The target is a CZB domain-containing protein from Maritimibacter, shown here as what may be a single domain of it: MSAIILAGQINAALDAHAKWKQRLNTAIERGHCDSSPSDIACDDKCAFGKWLHGDAMPQTVRDGVPYQVTKRLHAEFHKTAGQVATLVEAGDRVGARHVLTTEYAERSDKLSRALNKWRSELMMPA

The starting design is a 65-residue minibinder: SKKRKKWKKMMKKFNKRIKKIKKKLFKKFKGLGSKKEIEEIIDDMLDDYMLDEWFELKREFFKEE

Predicted structure:
């Protein structure tokens, strides 16, 4: 898998996951999620998750620290998003906003930083 | 190939170093929470370190053309 393909997937992941905060804010405002909390918590249903877990991922990438750290952070990101969704469906708007601004924000930030570091290293000349 | 063997040896040494650090931290934090909670804290503490050290390992590997 070429550095260009990897960087493209990272860019797509950064773009897609940047929109999640607004998606969760909308769910909090509506008191309802468009997807179930369990689906939101799953790290293998979004496009980036399908790519991370896909059979086409070479072992050389799978053995690398950036893949492993990103995969864990992505799973943790989805777990906190699922926690927000659970609280929304339970009618706990205050609790949902708390998780969104604390645990979710922390995971989102770490995921973005890991993805940016990985992309920067892929752009370096060999 | 010679390059592939060198990289695998460097990765094995790196992975051993990280595992040793994680073991030391786990032992230090044992009893402060569940096993899962302690492992999550350790992963959080080491994310940036592991990324930065792994990228440095790659730069060192490519230093010898």

The site is mostly helical. It runs from a nonpolar patch at the target's V65, P66 and V69, through a charged stretch including R72, E76, K110, R113 and K117, to E121 and a loop holding M124. The binder's second helix covers most of it, with some help from the first. Every structure and outcome here is computed, so experiments could tell a different story.

Each candidate mutates the best design so far. Below, residues numbered 63 or higher are the target's, and the lower ones are the binder's.

## Positions 3 and 44

Binder K3 has no lasting contact with the target. D44 forms salt bridges with R107 and K110 but sits near the acidic E76 and E106. Which way, if any, does K3→R/D44→N move predicted binding?

Sharply upward, and both mutations are kept. N44 gives up the salt bridges, stays against K110 and hydrogen-bonds to E76. R3 still makes no lasting contact, so the likelier cause is that a neutral amide removes the repulsion, though neither mutation is tested alone.

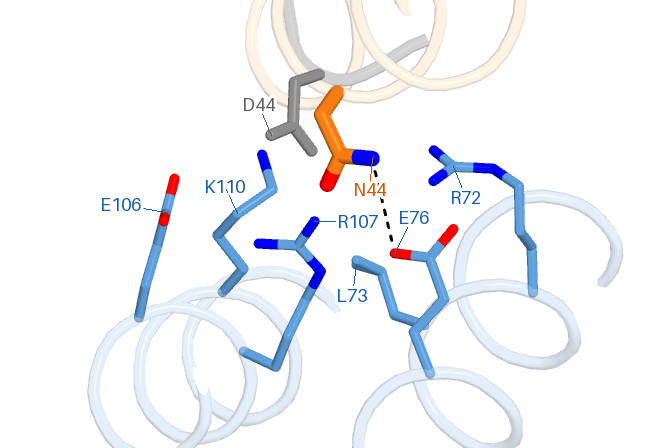
D44→N near the target's E76, E106, R107 and K110, with the old side chain gray, the new one orange and target residues blue. Throughout, dashed lines are the polar contacts of just the one model drawn; some don't hold up in repeat predictions, and the text doesn't count them.

## Positions 52 and 54

D52 pairs with the target's K117, while W54 lies across G64, V65, P66 and E121. How does D52→L/W54→Q stack up against the best design so far?

Far behind in predicted binding. The model cannot place this binder reliably, so there are no new contacts to read. Losing a charge pair and a broad aromatic surface together is a plausible cause.

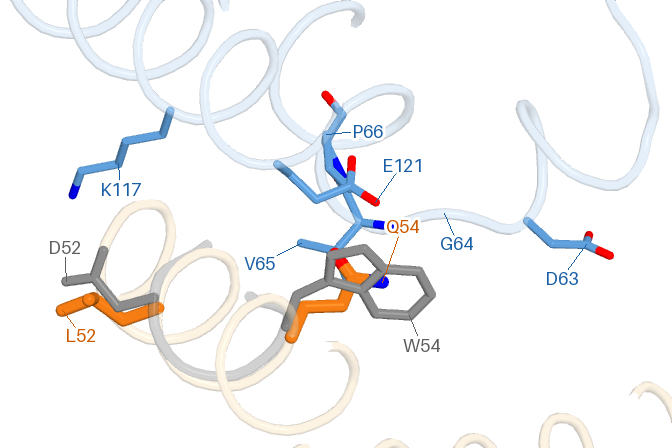
D52→L/W54→Q laid onto the earlier design's pose, near the target's V65, P66, K117 and E121.

## Positions 51 and 55

L51 nestles among the target's V65, P66, V69, A114 and K117, and F55 rests against S120, E121 and M124. Is L51→Y/F55→H predicted to outperform the best design so far?

No, it underperforms badly. Y51 hydrogen-bonds to the backbone of A114 but loses V65, and H55 keeps only M124. Tyrosine may be too bulky for leucine's niche, and histidine too small and polar to replace phenylalanine.

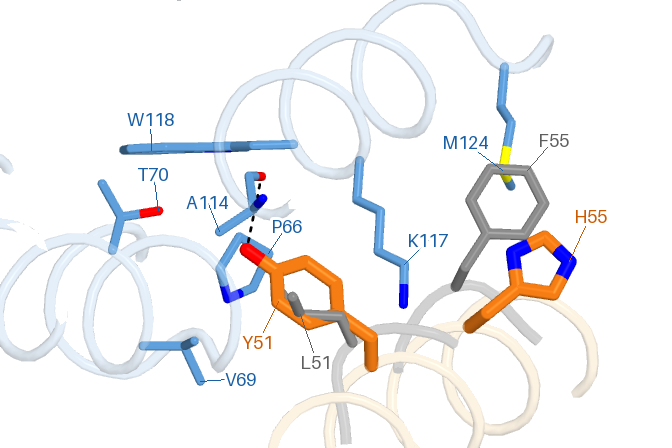
L51→Y/F55→H among the target's P66, V69, A114, K117 and M124.

## Positions 40, 52 and 55

E40 pairs with the target's R107 but lies near E76. D52 holds K117, and F55 covers S120, E121 and M124. Would E40→Y/D52→A/F55→M strengthen the modelled grip?

No, it weakens it. Y40 leans on E76 and hydrogen-bonds to R107, but A52 lets go of K117 and M55 misses S120. Those losses seem to outweigh any relief from removing an acid near E76.

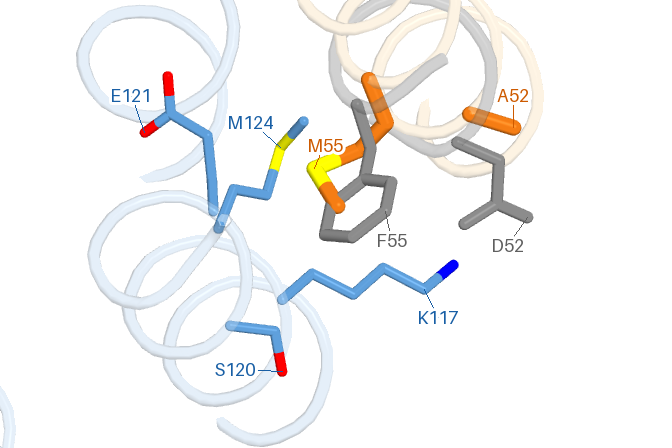
D52→A/F55→M beside the target's K117, S120, E121 and M124.

## Positions 51, 52 and 58

L51 fills the nonpolar patch, D52 pairs with K117, and K58 lies along M124 while forming a salt bridge with E121. Should L51→V/D52→K/K58→R go into an affinity-maturation round?

No, predicted binding falls steeply. V51 reaches only V69 and K117, and neither K52 nor R58 settles against the target. Valine is probably too short, and lysine at 52 puts a positive charge where the target already has one.

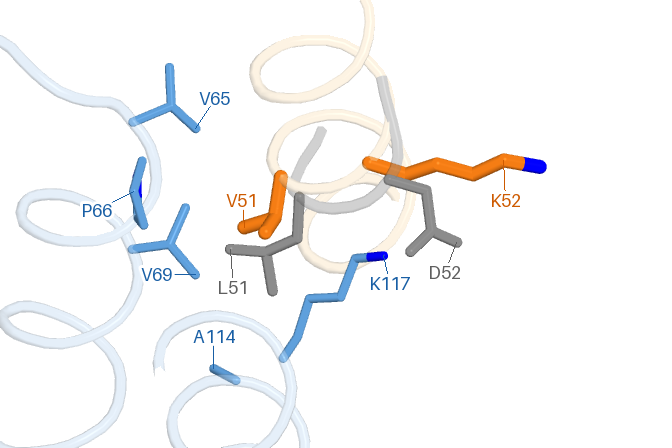
L51→V/D52→K near the target's V65, P66, V69, A114 and K117.

## Positions 43 and 58

D43 sits against the target's R72, with a hydrogen bond involving the backbone, and K58 engages E121 and M124. Where does the charge-preserving D43→E/K58→R take predicted binding?

A long way down. E43 gains a salt bridge with R72, but R58 loses both partners and N44 no longer bonds to E76. Side-chain shape appears to matter as well as charge.

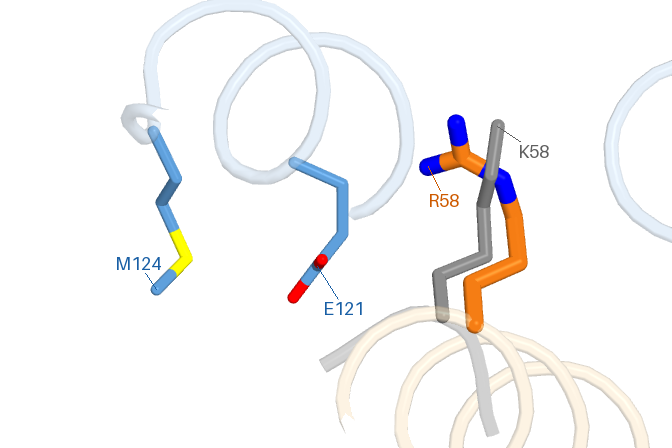
K58→R beside the target's E121 and M124.

## Positions 47 and 52

D47 forms salt bridges with both R72 and K110 while touching V69 and L73. D52 pairs with K117. How does D47→E/D52→A compare with the best design so far?

It trails far behind in the predictions. E47 keeps both salt bridges but brings its charge near the target's E76, whose bond to N44 disappears. A52 leaves K117 behind. The longer acid may overshoot, adding repulsion to a lost charge pair.

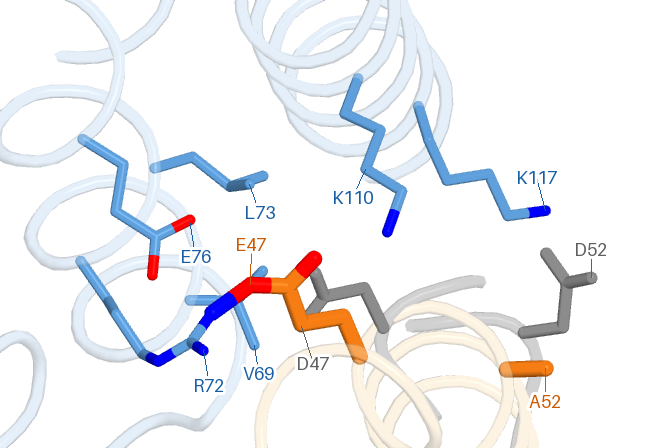
D47→E/D52→A near the target's R72, E76, K110 and K117.

## Positions 15, 52 and 62

N15, on the first helix, has no regular partner. D52 pairs with K117, and F62 touches the target's M124 and A126. Does N15→Y/D52→E/F62→I outperform the best design so far?

Yes, it is predicted to bind better, and all three mutations carry forward. Y15 rests on V65 and hydrogen-bonds to the backbone of D63 and V65. E52 and I62 keep their predecessors' partners. The new anchor on the first helix is the most visible explanation, but the credit cannot be separated.

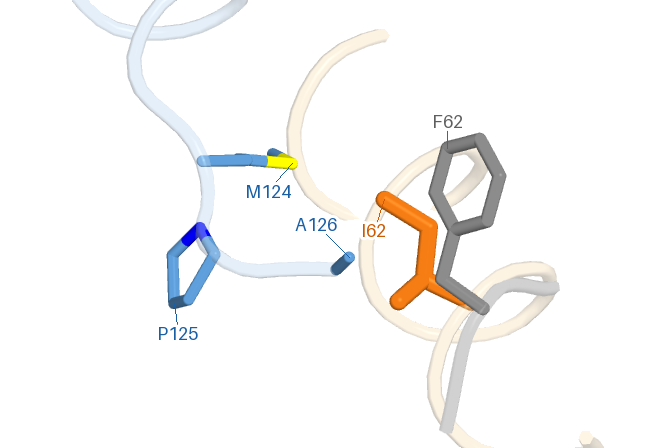
F62→I against the target's M124, P125 and A126.

## Positions 47, 54 and 55

D47 bridges R72 and K110. W54 covers G64, V65 and P66 and now hydrogen-bonds to E121, while F55 spans K117, S120, E121 and M124. Would D47→A/W54→Y/F55→L tighten the grip?

No, the predicted grip loosens. A47 touches only L73, Y54 loses G64, and L55 loses S120 and M124. Binder E40 and D43 pick up salt bridges with R72, which may partly offset the smaller side chains.

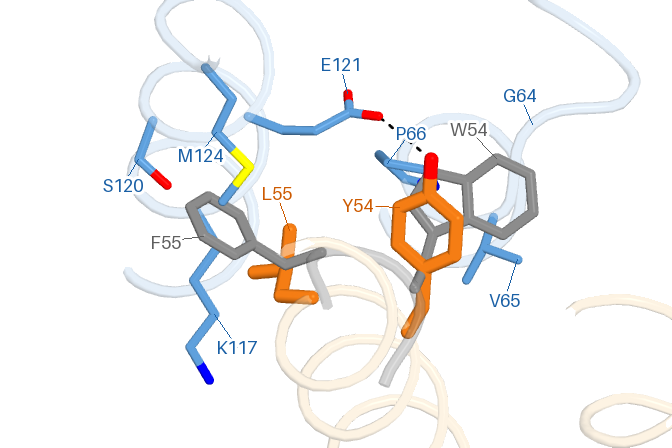
W54→Y/F55→L near the target's G64, V65, P66, K117, E121 and M124.

## Positions 43, 52 and 54

D43 lies against R72, E52 pairs with K117, and W54 links the nonpolar patch to E121. Does D43→S/E52→R/W54→F belong in a maturation round?

No, it is expected to undermine binding severely. S43 keeps the R72 contacts, but R52 finds no partner. F54 still covers the patch, yet lacks a ring NH to offer E121. The charge reversal and the missing hydrogen bond are the likely costs.

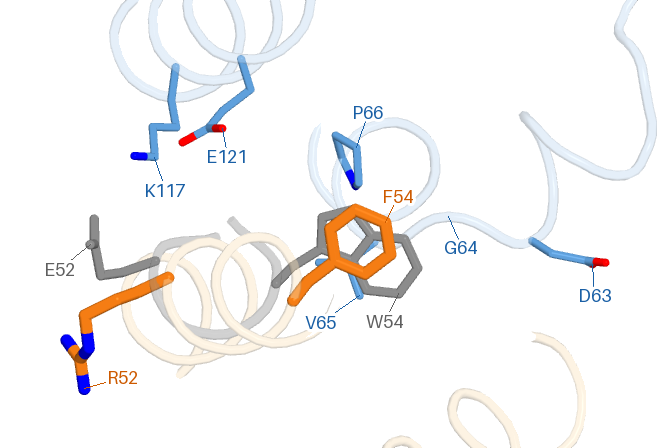
E52→R/W54→F near the target's G64, V65, P66, K117 and E121.

## Positions 58 and 62

K58 engages the target's E121 and M124, and I62 touches M124 and A126. In what direction does K58→A/I62→Y shift computed binding?

Steeply downward. Neither new side chain stays in contact with the target. Binder R59 picks up a salt bridge with E121, but that apparently cannot replace the hold on the M124 loop.

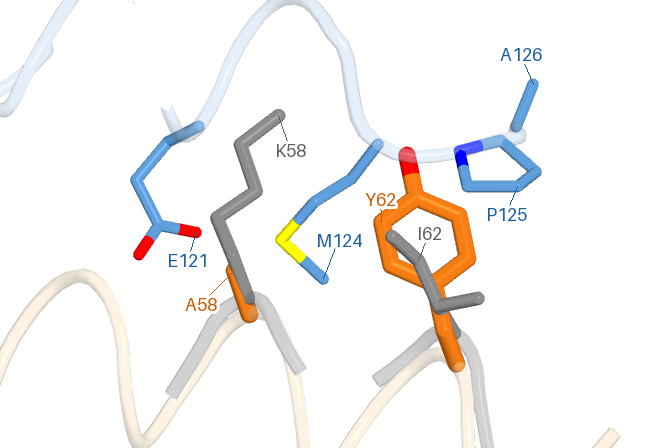
K58→A/I62→Y beside the target's E121, M124, P125 and A126.

## Positions 50 and 59

M50 leans on the target's V65, while R59 only grazes M124. How does M50→E/R59→L measure up to the best design so far?

Predicted binding is far poorer, and no trustworthy bound arrangement emerges. Putting a charge against a nonpolar valine could be the problem, but there are no contacts to confirm it.

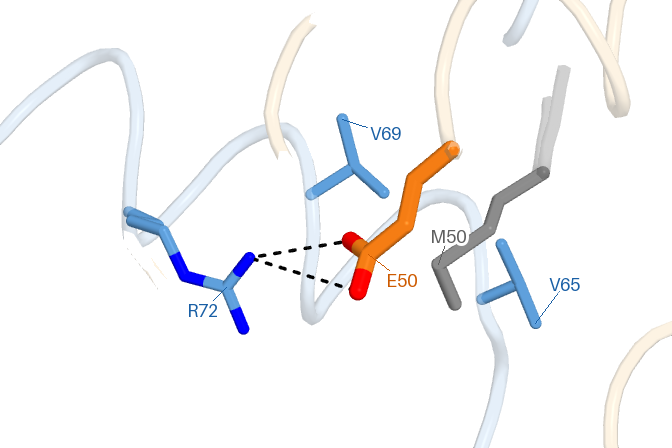
M50→E near the target's V65, V69 and R72.

## Positions 11, 47 and 51

M11 touches the target's D63, D47 bridges R72 and K110, and L51 sits among V65, P66, V69 and A114. Is M11→R/D47→L/L51→I expected to bind better?

No, much worse. The binder shifts, and Y15 loses its hydrogen bonds. R11 only brushes D63 despite their opposite charges, L47 cannot form salt bridges, and I51 loses V65 and V69. Removing the central acid and reshaping the leucine may together unseat the helix.

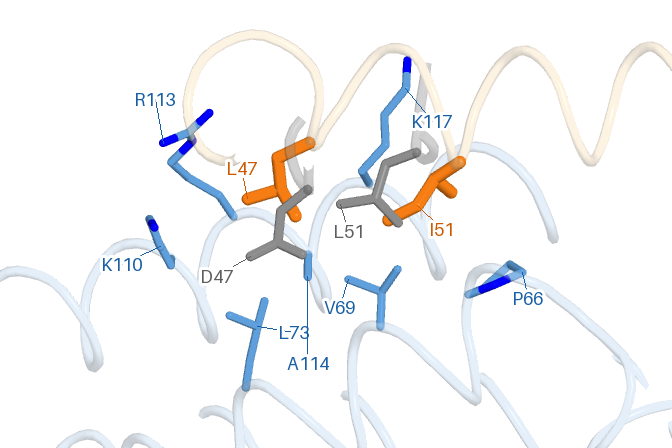
D47→L/L51→I among the target's P66, L73, K110, R113, A114 and K117.

## Positions 44, 47 and 52

N44 hydrogen-bonds to E76 and K110, D47 pairs with R72 and K110, and E52 with K117. Would N44→R/D47→I/E52→D strengthen predicted binding?

No, it weakens it greatly, and the binder moves. R44 ends up against R72 and near the positive K79, I47 has no salt bridges, and D52 loses touch with K117. Aspartate at 52 reached that lysine in earlier designs, so the added positive charge and lost acid are likelier causes.

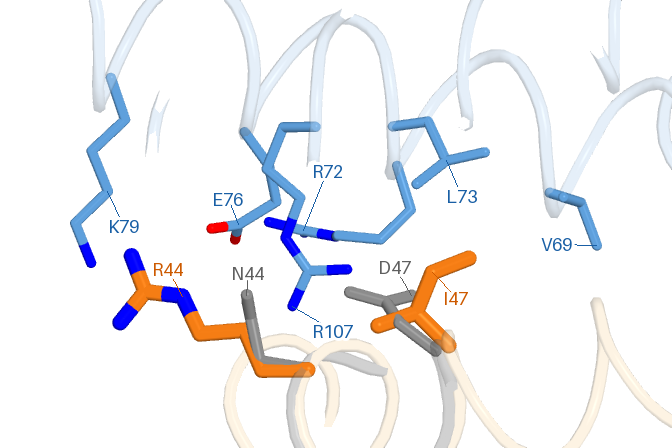
N44→R/D47→I near the target's V69, R72, L73, E76 and K79, with the old binder laid onto the new pose.

## Positions 47 and 50

D47 sits between the target's R72 and K110, and M50 touches V65. Should D47→E/M50→Q go forward for maturation?

No, modelled binding suffers heavily. E47 keeps its salt bridges but again approaches E76, which loses its bond to N44. Q50 hardly reaches V65. Repulsion and thinner nonpolar contact probably both contribute.

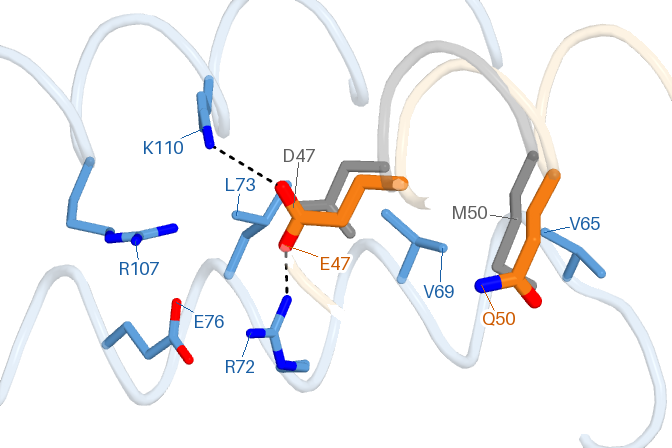
D47→E/M50→Q near the target's V65, R72, E76 and K110.

## Positions 43 and 55

D43 contacts R72, and F55 stretches from K117 to M124. Which way does D43→E/F55→L push predicted binding?

Far downward. E43 again adds a salt bridge with R72, but L55 loses S120 and M124, and binder Y15 loses its hydrogen bonds. The extra charge pair seems unable to make up for a poorer fit elsewhere.

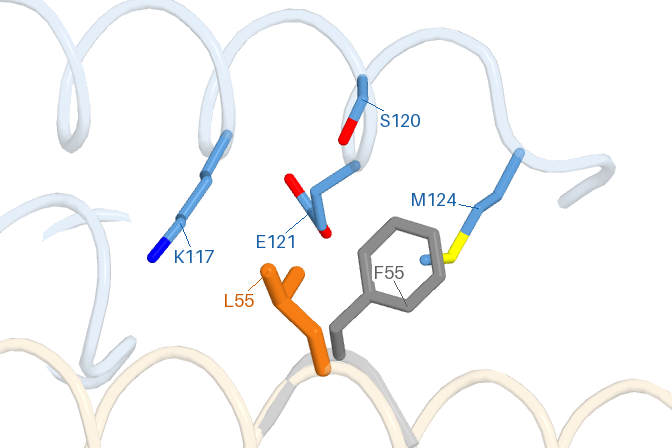
F55→L beside the target's K117, S120, E121 and M124.

## Positions 14 and 47

F14 rests on the target's V65, and D47 holds R72 and K110. Where does F14→L/D47→E stand against the best design so far?

Far behind on predicted binding, with the binder's placement too uncertain to interpret. Every candidate with glutamate at 47 has fared badly, so the role of L14 is unclear.

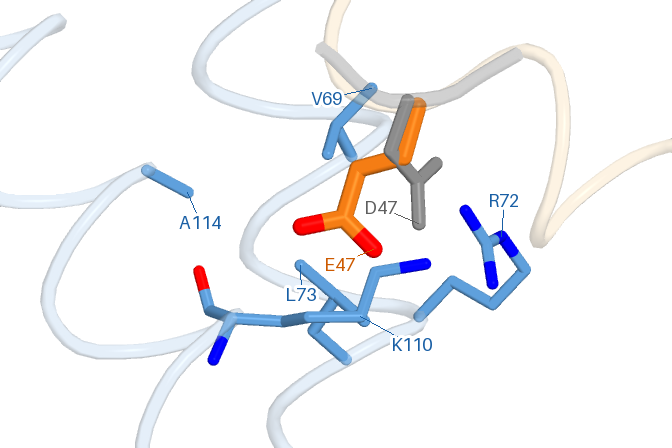
D47→E laid onto the earlier design's pose, near the target's V69, R72, L73 and K110.

## Positions 44 and 55

N44 hydrogen-bonds to the target's E76 and K110, while F55 covers K117, S120, E121 and M124. Can N44→E/F55→L outperform the best design so far?

No, it is predicted to fall well short. E44 loses the hydrogen bonds and brings negative charge back beside E76, while L55 misses S120. This fits the idea that position 44 is best left neutral.

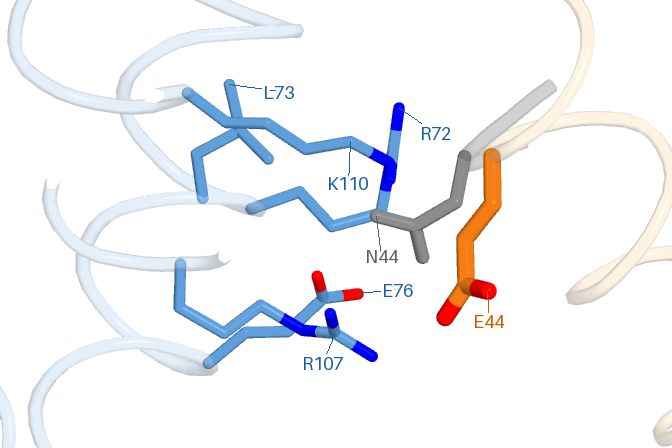
N44→E near the target's R72, E76, R107 and K110.

## Positions 15, 47 and 54

Y15 bonds to the backbone of D63 and V65, D47 bridges R72 and K110, and W54 spans the patch and E121. Would Y15→N/D47→A/W54→Y firm up the modelled grip?

No, it becomes far weaker. N15 makes no lasting contact, A47 only skims its neighbors, and Y54 keeps just V65 and P66. The earlier candidate with A47 and Y54 kept Y15 and fell less, hinting that the tyrosine helps, though those candidates also differ at 55.

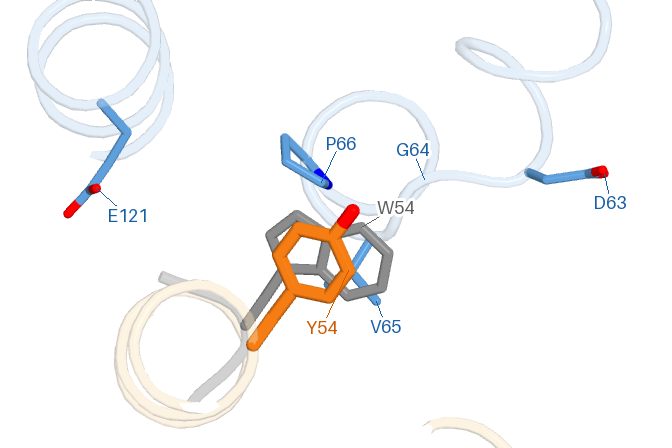
W54→Y near the target's G64, V65, P66 and E121.

## What this target wants

The best design overall carries K3→R/N15→Y/D44→N/D52→E/F62→I. Its interface is modelled with confidence, and it is predicted to bind far better than the start: SKRRKKWKKMMKKFYKRIKKIKKKLFKKFKGLGSKKEIEEIIDNMLDDYMLEEWFELKREFIKEE

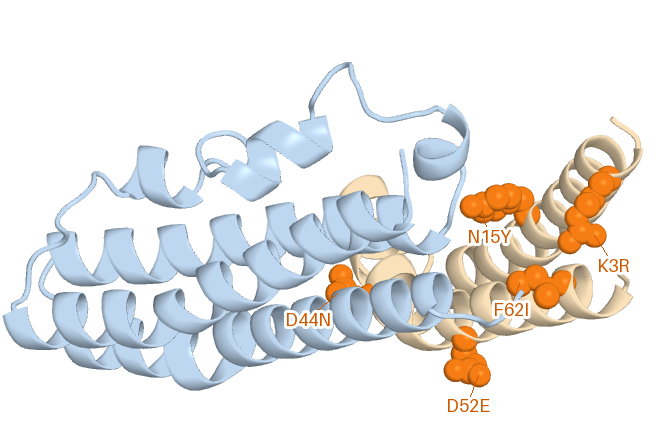
The whole final complex, with the target pale blue, the binder pale orange and side chains that differ from the start as orange spheres.

Because mutations always came in groups, preferences at single positions are inferences. Around the target's V65 and P66, the predictions favor nonpolar cover from binder F14, M50, L51 and W54, with Y15 bonding to the exposed backbone. Tryptophan at 54 also reaches E121. Toward M124, they favor phenylalanine at 55, lysine at 58, and isoleucine or phenylalanine at 62.

In the charged stretch, they favor a short aspartate at 47 between R72 and K110, a neutral asparagine at 44 beside E76, and an acid at 52 facing K117. D43 stays against R72, and D48 pairs with R113 throughout the best designs, though it is never mutated.

The predictions argue against charge at 44, a longer or uncharged residue at 47, positive charge at 52, polar residues at 50, and smaller side chains at 54 and 55. Even conservative swaps at 43, 51 and 58 appear only in candidates that fare worse, so an added salt bridge or a similar side chain is no guarantee of better predicted binding.